The target is the archaeal DNA sulfur modification protein DndE.

Target sequence: MKWTKLKTDISLIQVKWMLTKLKISEEMSEYLDYLSNKLGLRRNIICRLAVGRSLAEVKSVKDFKPKNSSGFEFNRYTLTGESDSIFKALINQHEGRKLTDDQYFPKFLRNHIERGVVLLYEEYEKINSPVDFLVGLVDFNKY

Starting binder sequence: LEFVKSLTPDEKKAFINVLAEQIFGIRFFAKIMSEEELKKEVRKKVEKKLKGYSPEFIERVKKEFDKLIEKVKEKLRQ

Predicted starting complex, target first:
């Protein structure tokens, strides 16, 4: 009984751990690495910026289709840090409804990262200054 | 920024990292916190993240975040 329960508990931990994984496309991984090198910031920090940038767009990401899932993999709480509940709340607000946890992660969070990374890349290429680029991200009305 | 011109390479990197970590919170919390509350919270996080840097550098960074928060609050009123 204890051995069987322990084996069951290990399986539940493995399933929960797998449910905390998010993969992005190969193309967005390349843009992410480019930005990471240019800004001197870790990938997870760029992903958080990408979510923030994507949330400035009015259009929902519900129909966003990533090209593949063969790029970088992130752990949910490494990705969102201490702010996971805040990201979820903001994504719910953007959708105008309460998403289930399974809808928020990984689909909606990933879709915001995917859309946001492209937008960050395009804007950095026009500005080409890390500080000016980052300061510009606080301006809701410029997008 | 005139502020950034005066920074050492290490200080510039530290500023970029703190700025990147605070941007999301500033955009989010500006909608639901008063200007004074937001400045206080951001200043606390700056102090914590820049522990070990000169008090002059830390205070200058805090003032730059105050200015950013003021601009965001002004834009939200439009």
């Amino acid at each position: 009984m204890k051995w069987t329960k322990l084996k069951t508990d290990i399986s539940l931990i493995q399933v929960k751990w797998m449910l905390t994984k998010l993969k992005i496309s190969e193309e967005m991984s390349e843009y992410l690495d480019y930005l990471s090198n240019k800004l001197g910031l870790r990938r997870n920090i760029i992903c958080r910026l990408a979510v923030g940038r994507s949330l400035a767009e009015v259009k929902s990401v519900k129909d966003f289709k990533p090209k593949n899932s063969s790029g970088f993999e992130f752990n949910r709480y490494t990705l969102t840090g201490e702010s996971d509940s805040i990201f979820k709340a903001l994504i719910n607000q953007h959708e105008g409804r309460k998403l289930t946890d399974d809808q928020y992660f990984p689909k909606f969070l990933r879709n915001h990262i995917e859309r946001g990374v492209v937008l960050l890349y395009e804007e950095y290429e026009k500005i080409n200054s890390p500080v000016d680029f980052l300061v510009g991200l606080v301006d809701f009305n410029k997008y | 920024l005139e502020f950034v011109k005066s920074l050492t390479p290490d200080e510039k990197k530290a500023f970029i990292n703190v700025l990147a970590e605070q941007i999301f919170g500033i955009r989010f919390f500006a909608k639901i916190m008063s200007e004074e509350e937001l400045k206080k919270e951001v200043r606390k996080k700056v102090e914590k993240k820049l522990k070990g840097y000169s008090p002059e550098f830390i205070e200058r960074v805090k003032k730059e975040f105050d200015k950013l928060i003021e601009k965001v609050k002004e834009k939200l009123r439009q």

All structures and binding outcomes here are computed predictions, not laboratory measurements.

Is a variant with phenylalanine in place of Ile16 and arginine in place of Ile26 a gain, a loss or neutral for binding? Both sit in the binder's second helix, where Ile16 rests on the target's Leu41 and Val131, and Ile26 grazes its Val138.

Prediction: A large loss. The binder has no reliable placement, so the starting design remains the parent, on which the next variant is built. A bulky ring or a charge near hydrophobic surface could be responsible, but the two cannot be separated here.

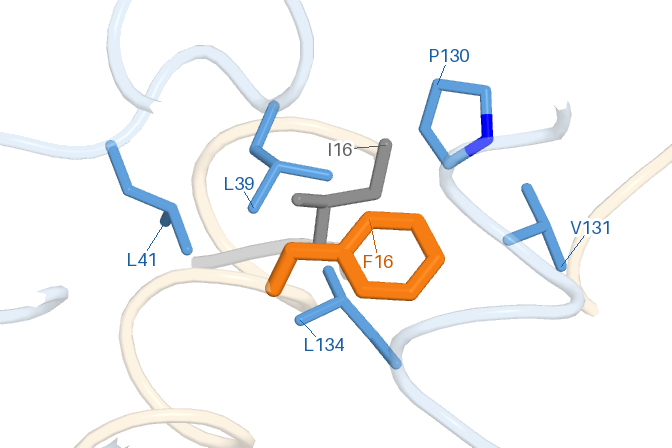
Phenylalanine (orange) in place of Ile16 (gray), with target Leu41, Pro130, Val131 and Leu134 in blue. Throughout, dashed lines are the polar contacts of just the one model drawn; the text follows the consensus of the predictions, so the two can differ.

Suppose the second helix carries leucine in place of Phe15 and isoleucine in place of Phe29, whose rings touch target Val131 and Ile86 respectively. What happens to binding?

Prediction: Probably little change, and the parent stays. Leu15 still meets target Val131, while Ile29 only skims Ile86. Binder Ile16 loses its contact with Val131, and binder Arg27 its hydrogen bond to the target's Gly52 backbone. Neither ring appears essential.

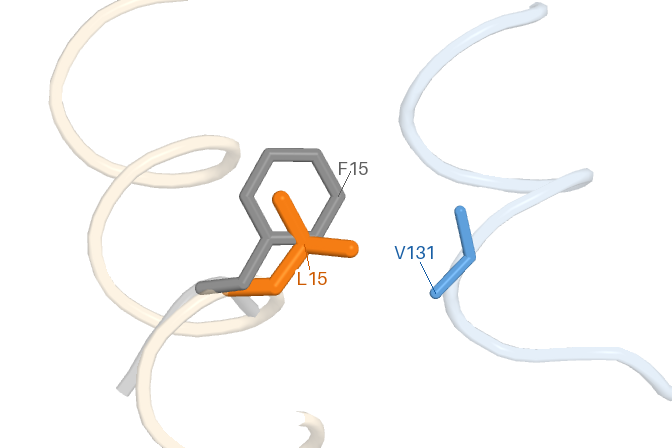
Leucine in place of Phe15, beside target Val131.

Does methionine in place of Ala20 leave binding intact? This second-helix alanine lies against target Leu41 and Leu134.

Prediction: No, it severely impairs modelled binding and is discarded. No dependable complex emerges. Alanine's methyl group probably lets the helix sit close to the target, leaving no room for a long side chain, even a flexible one.

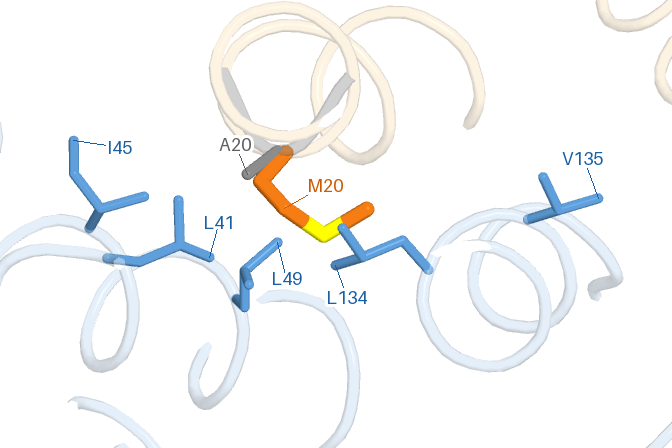
Methionine in place of Ala20, overlaid on the parent's pose near target Leu41, Ile45, Leu49 and Leu134.

Does isoleucine in place of Ala20, at the same contact with target Leu41 and Leu134, strengthen or weaken the complex?

Prediction: It weakens it greatly, and alanine stays. The binder's position is again uncertain. Isoleucine suits leucine neighbours chemically, but it branches next to the backbone and probably crowds them.

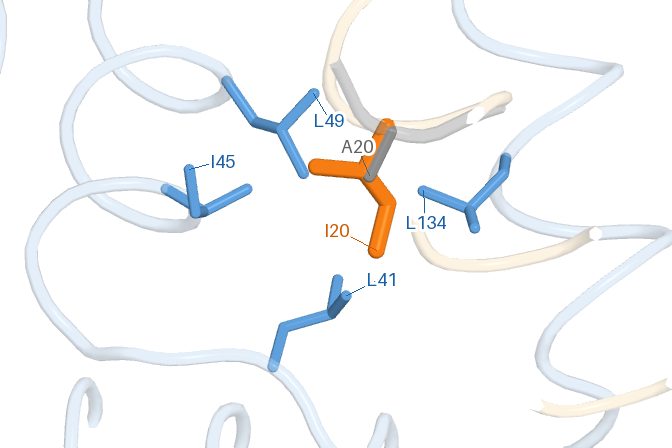
Isoleucine in place of Ala20, overlaid on the parent's pose near target Leu41, Ile45, Leu49 and Leu134.

Is binding damaged by serine in place of Lys13 together with leucine in place of Arg27? In the second helix, Lys13 has no lasting target contact, while Arg27 hydrogen-bonds to the target's Gly52 backbone and leans on its Val138 and Phe140.

Prediction: It isn't; binding is expected to improve, and this variant becomes the parent. Ser13 also lacks a steady partner. Leu27 meets target Val138 and Asn141, and binder Leu68 now reaches Val138. Leucine may suit this hydrophobic patch better than charged arginine, although neither change is tested alone.

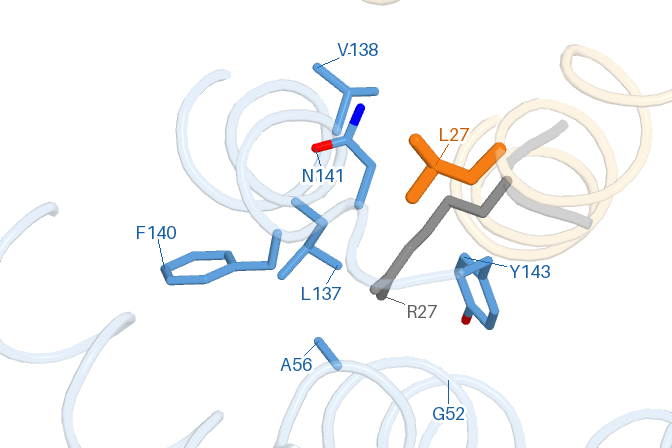
Leucine in place of Arg27, with target Gly52, Val138, Phe140 and Asn141.

Is glutamate in place of Ile16 bad news for binding? In the new parent, this isoleucine touches target Leu41, Pro130 and Val131.

Prediction: Yes, very bad news, and the change is dropped. Of those partners, Glu16 keeps only Val131. Binder Phe15, Asn17 and Ile23 also lose contacts, despite gains elsewhere that include a backbone hydrogen bond from binder Leu1 to target Asp132. The likely cost is pulling a charged group out of water onto a nonpolar surface.

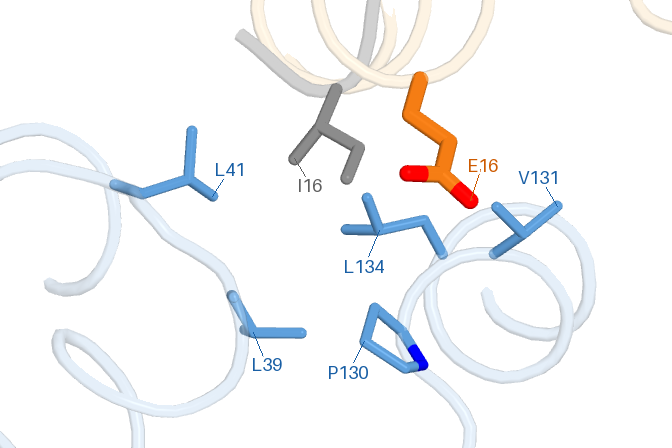
Glutamate in place of Ile16, with target Leu41, Pro130 and Val131.

Does tryptophan in place of Ile23 count as a gain, a loss or neutral? Ile23 extends from the second helix onto target Leu137 and Val138.

Prediction: A large loss, so the parent stands. Trp23 keeps both partners and adds target Leu49, and binder Phe28 reaches target Ile86. However, binder Ala20 parts from target Leu134, and binder Leu27 from Val138. The large ring may prop neighbouring helical turns away from the surface.

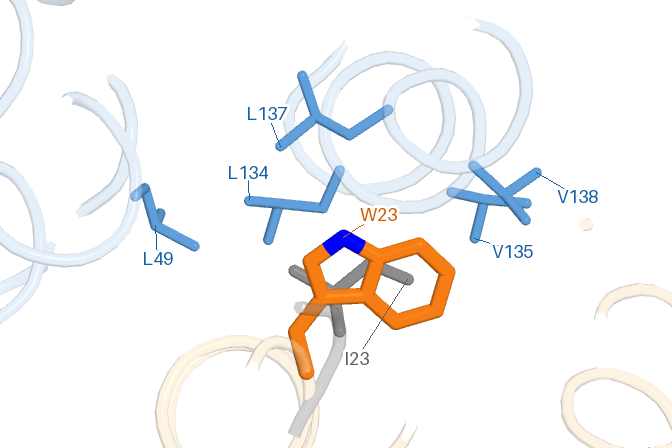
Tryptophan in place of Ile23, among target Leu49, Leu134, Leu137 and Val138.

Suppose methionine is put in place of Ile16, against target Leu41, Pro130 and Val131. How does binding respond?

Prediction: Probably hardly at all, and isoleucine is retained. Met16 trades target Leu41 for Leu134 while keeping Pro130 and Val131. Binder Phe15 and Ala20 lose touch with Val131 and Leu134 respectively. Given the glutamate result, the site seems to need hydrophobic character more than one exact shape.

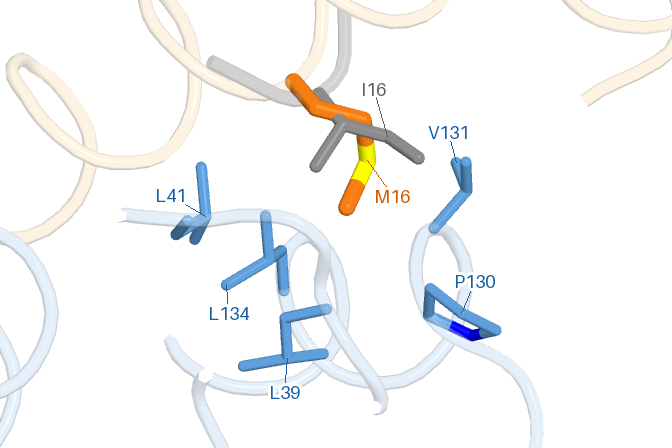
Methionine in place of Ile16, with target Leu41, Pro130, Val131 and Leu134.

Does binding stay intact with lysine in place of Arg60 and isoleucine in place of Val72? Both belong to the binder's fourth helix, where Arg60 has no regular target partner and Val72 touches target Val138.

Prediction: No, modelled binding is impaired, and neither change is kept. Lys60 makes no steady contact and Ile72 still meets Val138, but binder Ile23 loses target Leu137 and binder Leu27 loses target Asn141. Added bulk at position 72 might nudge the second helix, though an effect from position 60 cannot be excluded.

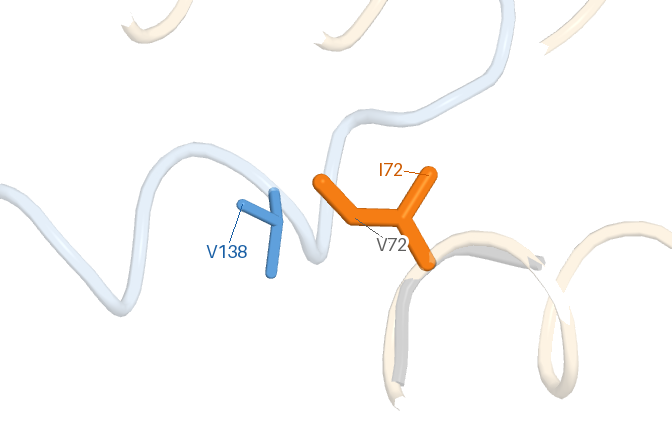
Isoleucine in place of Val72, beside target Val138.

Does tyrosine in place of Leu27, which lies on target Val138 and Asn141, strengthen or weaken the complex?

Prediction: It weakens it sharply, and leucine stays. Tyr27 touches target Val138 and Phe140 and hydrogen-bonds to the Phe140 backbone, while binder Ile16 loses target Pro130. These contacts do not readily explain so large a drop; the rigid ring may alter how the helix sits.

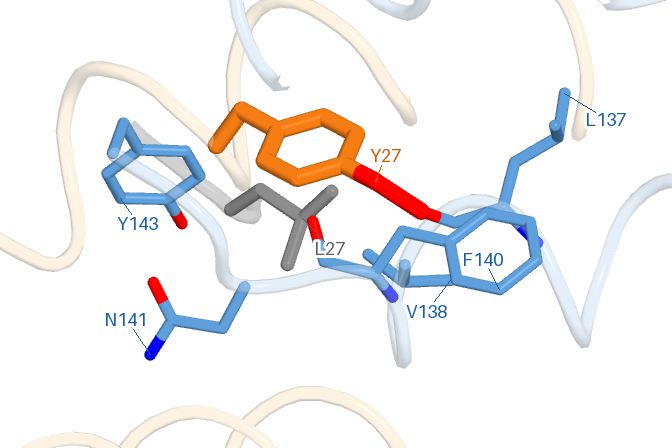
Tyrosine in place of Leu27, with target Val138, Phe140 and Asn141.

Does tyrosine in place of Leu76 damage binding? This leucine, near the end of the fourth helix, only brushes target Asn141.

Prediction: It doesn't; computed binding holds steady, and the parent is unchanged. Tyr76 settles more fully against Asn141, but covering a polar residue at the edge of the site probably adds little.

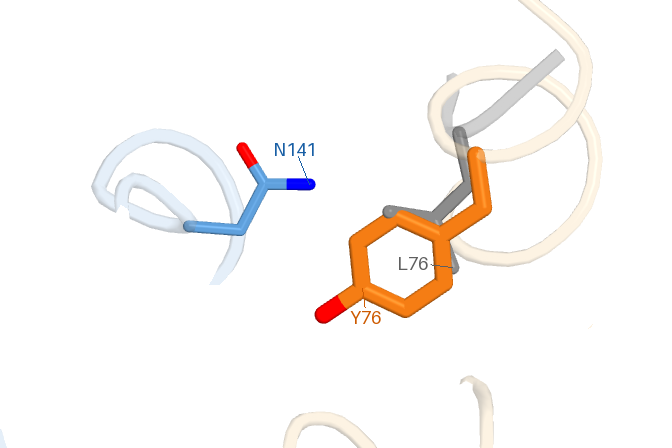
Tyrosine in place of Leu76, beside target Asn141.

Is it bad news to have lysine in place of Phe24 and tryptophan in place of Leu68? Phe24, in the second helix, contacts target Leu49, Gly52, Arg53 and Leu137, while Leu68, in the fourth, contacts target Val138.

Prediction: Yes, expected binding is far poorer, and both changes are dropped. No trustworthy arrangement of the two proteins is found. Lysine would bring a charge among the target's leucines and near its Arg53, and tryptophan may be too bulky; either could be the cause.

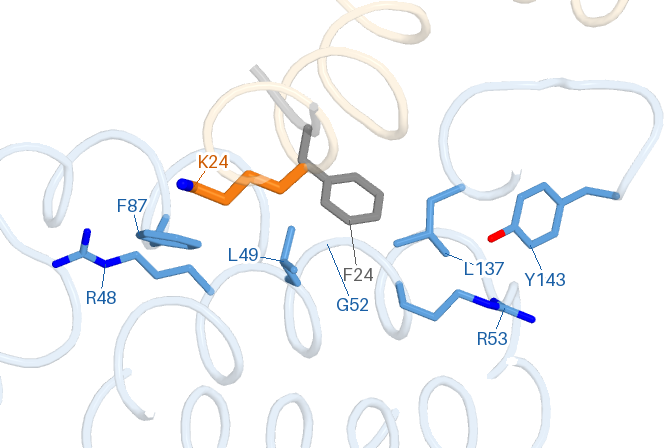
Lysine in place of Phe24, with target Leu49, Gly52, Arg53 and Leu137.

Is leucine in place of Ala20 a gain, a loss or neutral? In this parent, the alanine nestles among target Leu41, Leu49 and Leu134.

Prediction: A large loss, and the parent stays. As with methionine and isoleucine, the binder cannot be placed with any certainty. Three differently shaped hydrophobic side chains failing here points to a limit on size.

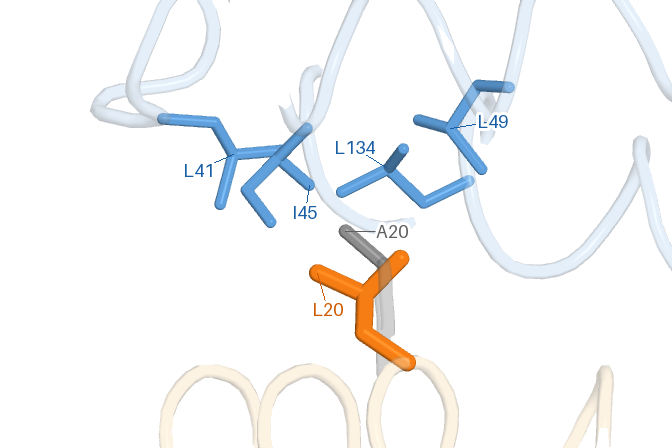
Leucine in place of Ala20, with target Leu41, Ile45, Leu49 and Leu134.

Suppose leucine is introduced in place of Phe24, the ring against target Leu49, Gly52, Arg53 and Leu137. What happens to binding?

Prediction: It likely improves, and this variant becomes the parent. Leu24 keeps only Leu49 and Gly52, and binder Leu27 loses target Asn141, so the contacts alone do not explain the gain. A smaller, still hydrophobic side chain may fit more comfortably against the target helix at Gly52.

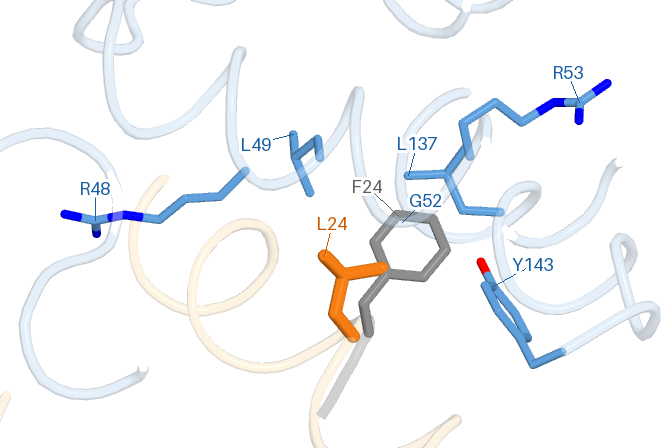
Leucine in place of Phe24, with target Leu49, Gly52, Arg53 and Leu137.

Does isoleucine in place of Leu68, a fourth-helix contact with target Val138, leave binding intact?

Prediction: Yes, essentially untouched, and the change is not carried forward. Ile68 touches target Val135 instead, and binder Leu19 picks up target Val131. One hydrophobic contact seems to stand in for another.

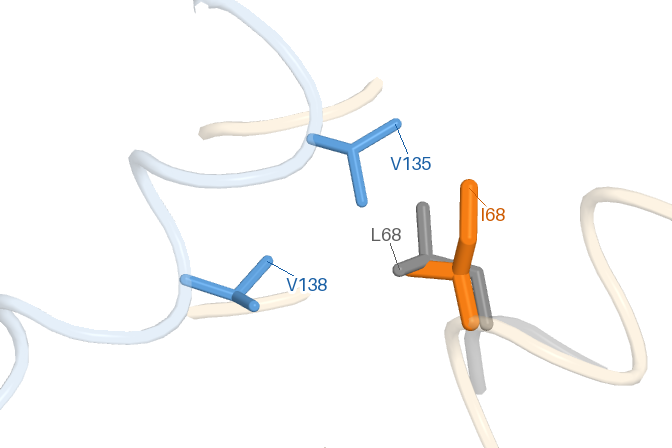
Isoleucine in place of Leu68, with target Val135 and Val138.

Do glutamine in place of Leu27 and arginine in place of Lys75 strengthen or weaken the complex? Leu27 rests on target Val138, and Lys75, in the fourth helix, forms a salt bridge with target Asp139.

Prediction: They weaken it, and the parent stands. Gln27 hydrogen-bonds to the target's Leu137 backbone and touches its Val138 and Asn141. Arg75 lies against Asp139 and keeps the salt bridge, binder Lys71 forms another with it, and binder Lys31 reaches target Tyr143. Yet binder Leu24 loses target Leu49 and Gly52. The polar gains may not repay that lost packing, though neither change can be blamed alone.

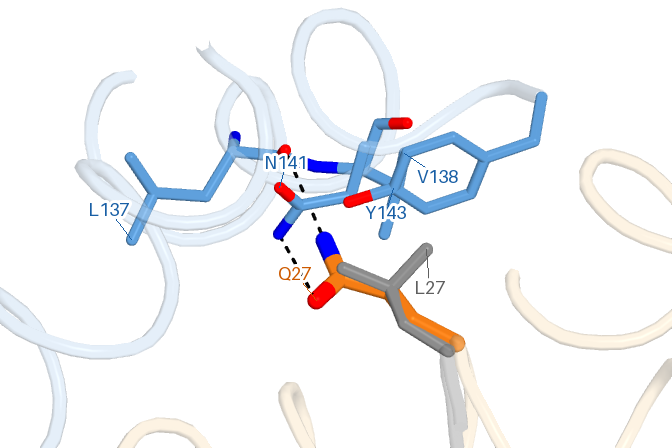
Glutamine in place of Leu27, with target Leu137, Val138, Asn141 and Tyr143.

Does arginine in place of Leu19 damage binding? This second-helix leucine presses against target Leu134.

Prediction: It does; modelled binding suffers badly, and leucine is kept. No well-defined complex results, plausibly because a long, charged side chain is hard to accommodate against this nonpolar part of the target.

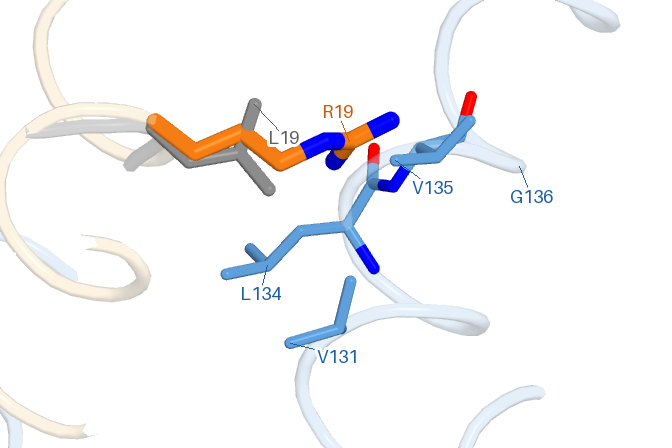
Arginine in place of Leu19, overlaid on the parent's pose near target Val131, Leu134 and Val135.

Which design comes out best overall?

It has serine in place of Lys13, leucine in place of Phe24 and leucine in place of Arg27. It is predicted to bind far better than the starting design, with a confidently modelled interface.

Final binder sequence: LEFVKSLTPDEKSAFINVLAEQILGILFFAKIMSEEELKKEVRKKVEKKLKGYSPEFIERVKKEFDKLIEKVKEKLRQ

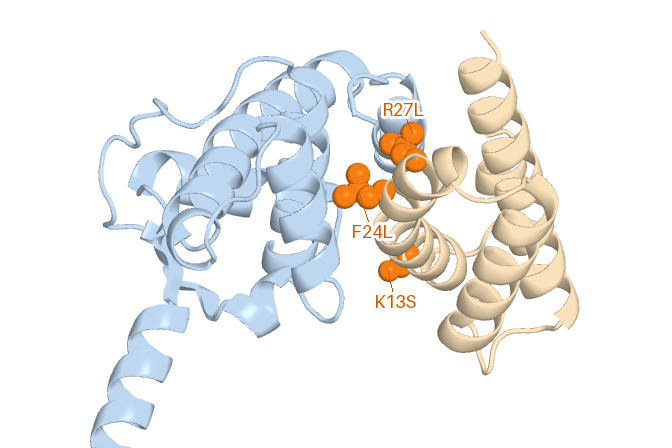
The final complex, with the target in pale blue, the binder in pale orange and the side chains that differ from the start as orange spheres.

What does this target want from a binder?

The predictions favor a close-fitting hydrophobic face on the binder's second helix. Ile16, Leu19 and Ala20 cover the target patch formed by Leu41, Pro130, Val131 and Leu134. Binder Ile23, Leu24 and Leu27 continue across target Leu49, Gly52, Leu137 and Val138. Position 20 does best small, while the others suit medium-sized aliphatic side chains, with methionine tolerated at 16 and leucine preferred to phenylalanine at 24.

The fourth helix lends support through Leu68 and Val72 on target Val138, and through Lys75 paired with target Asp139. Binder positions 15, 29, 68 and 76 accept some hydrophobic alternatives without predicted benefit.

The predictions argue against enlarging Ala20, putting charge at 16 or 19, and placing large rings at 23 or 27. Paired changes also cast doubt, less directly, on charge at 24 and polar side chains at 27. Extra hydrogen bonds and salt bridges do not appear to make up for disturbed hydrophobic packing.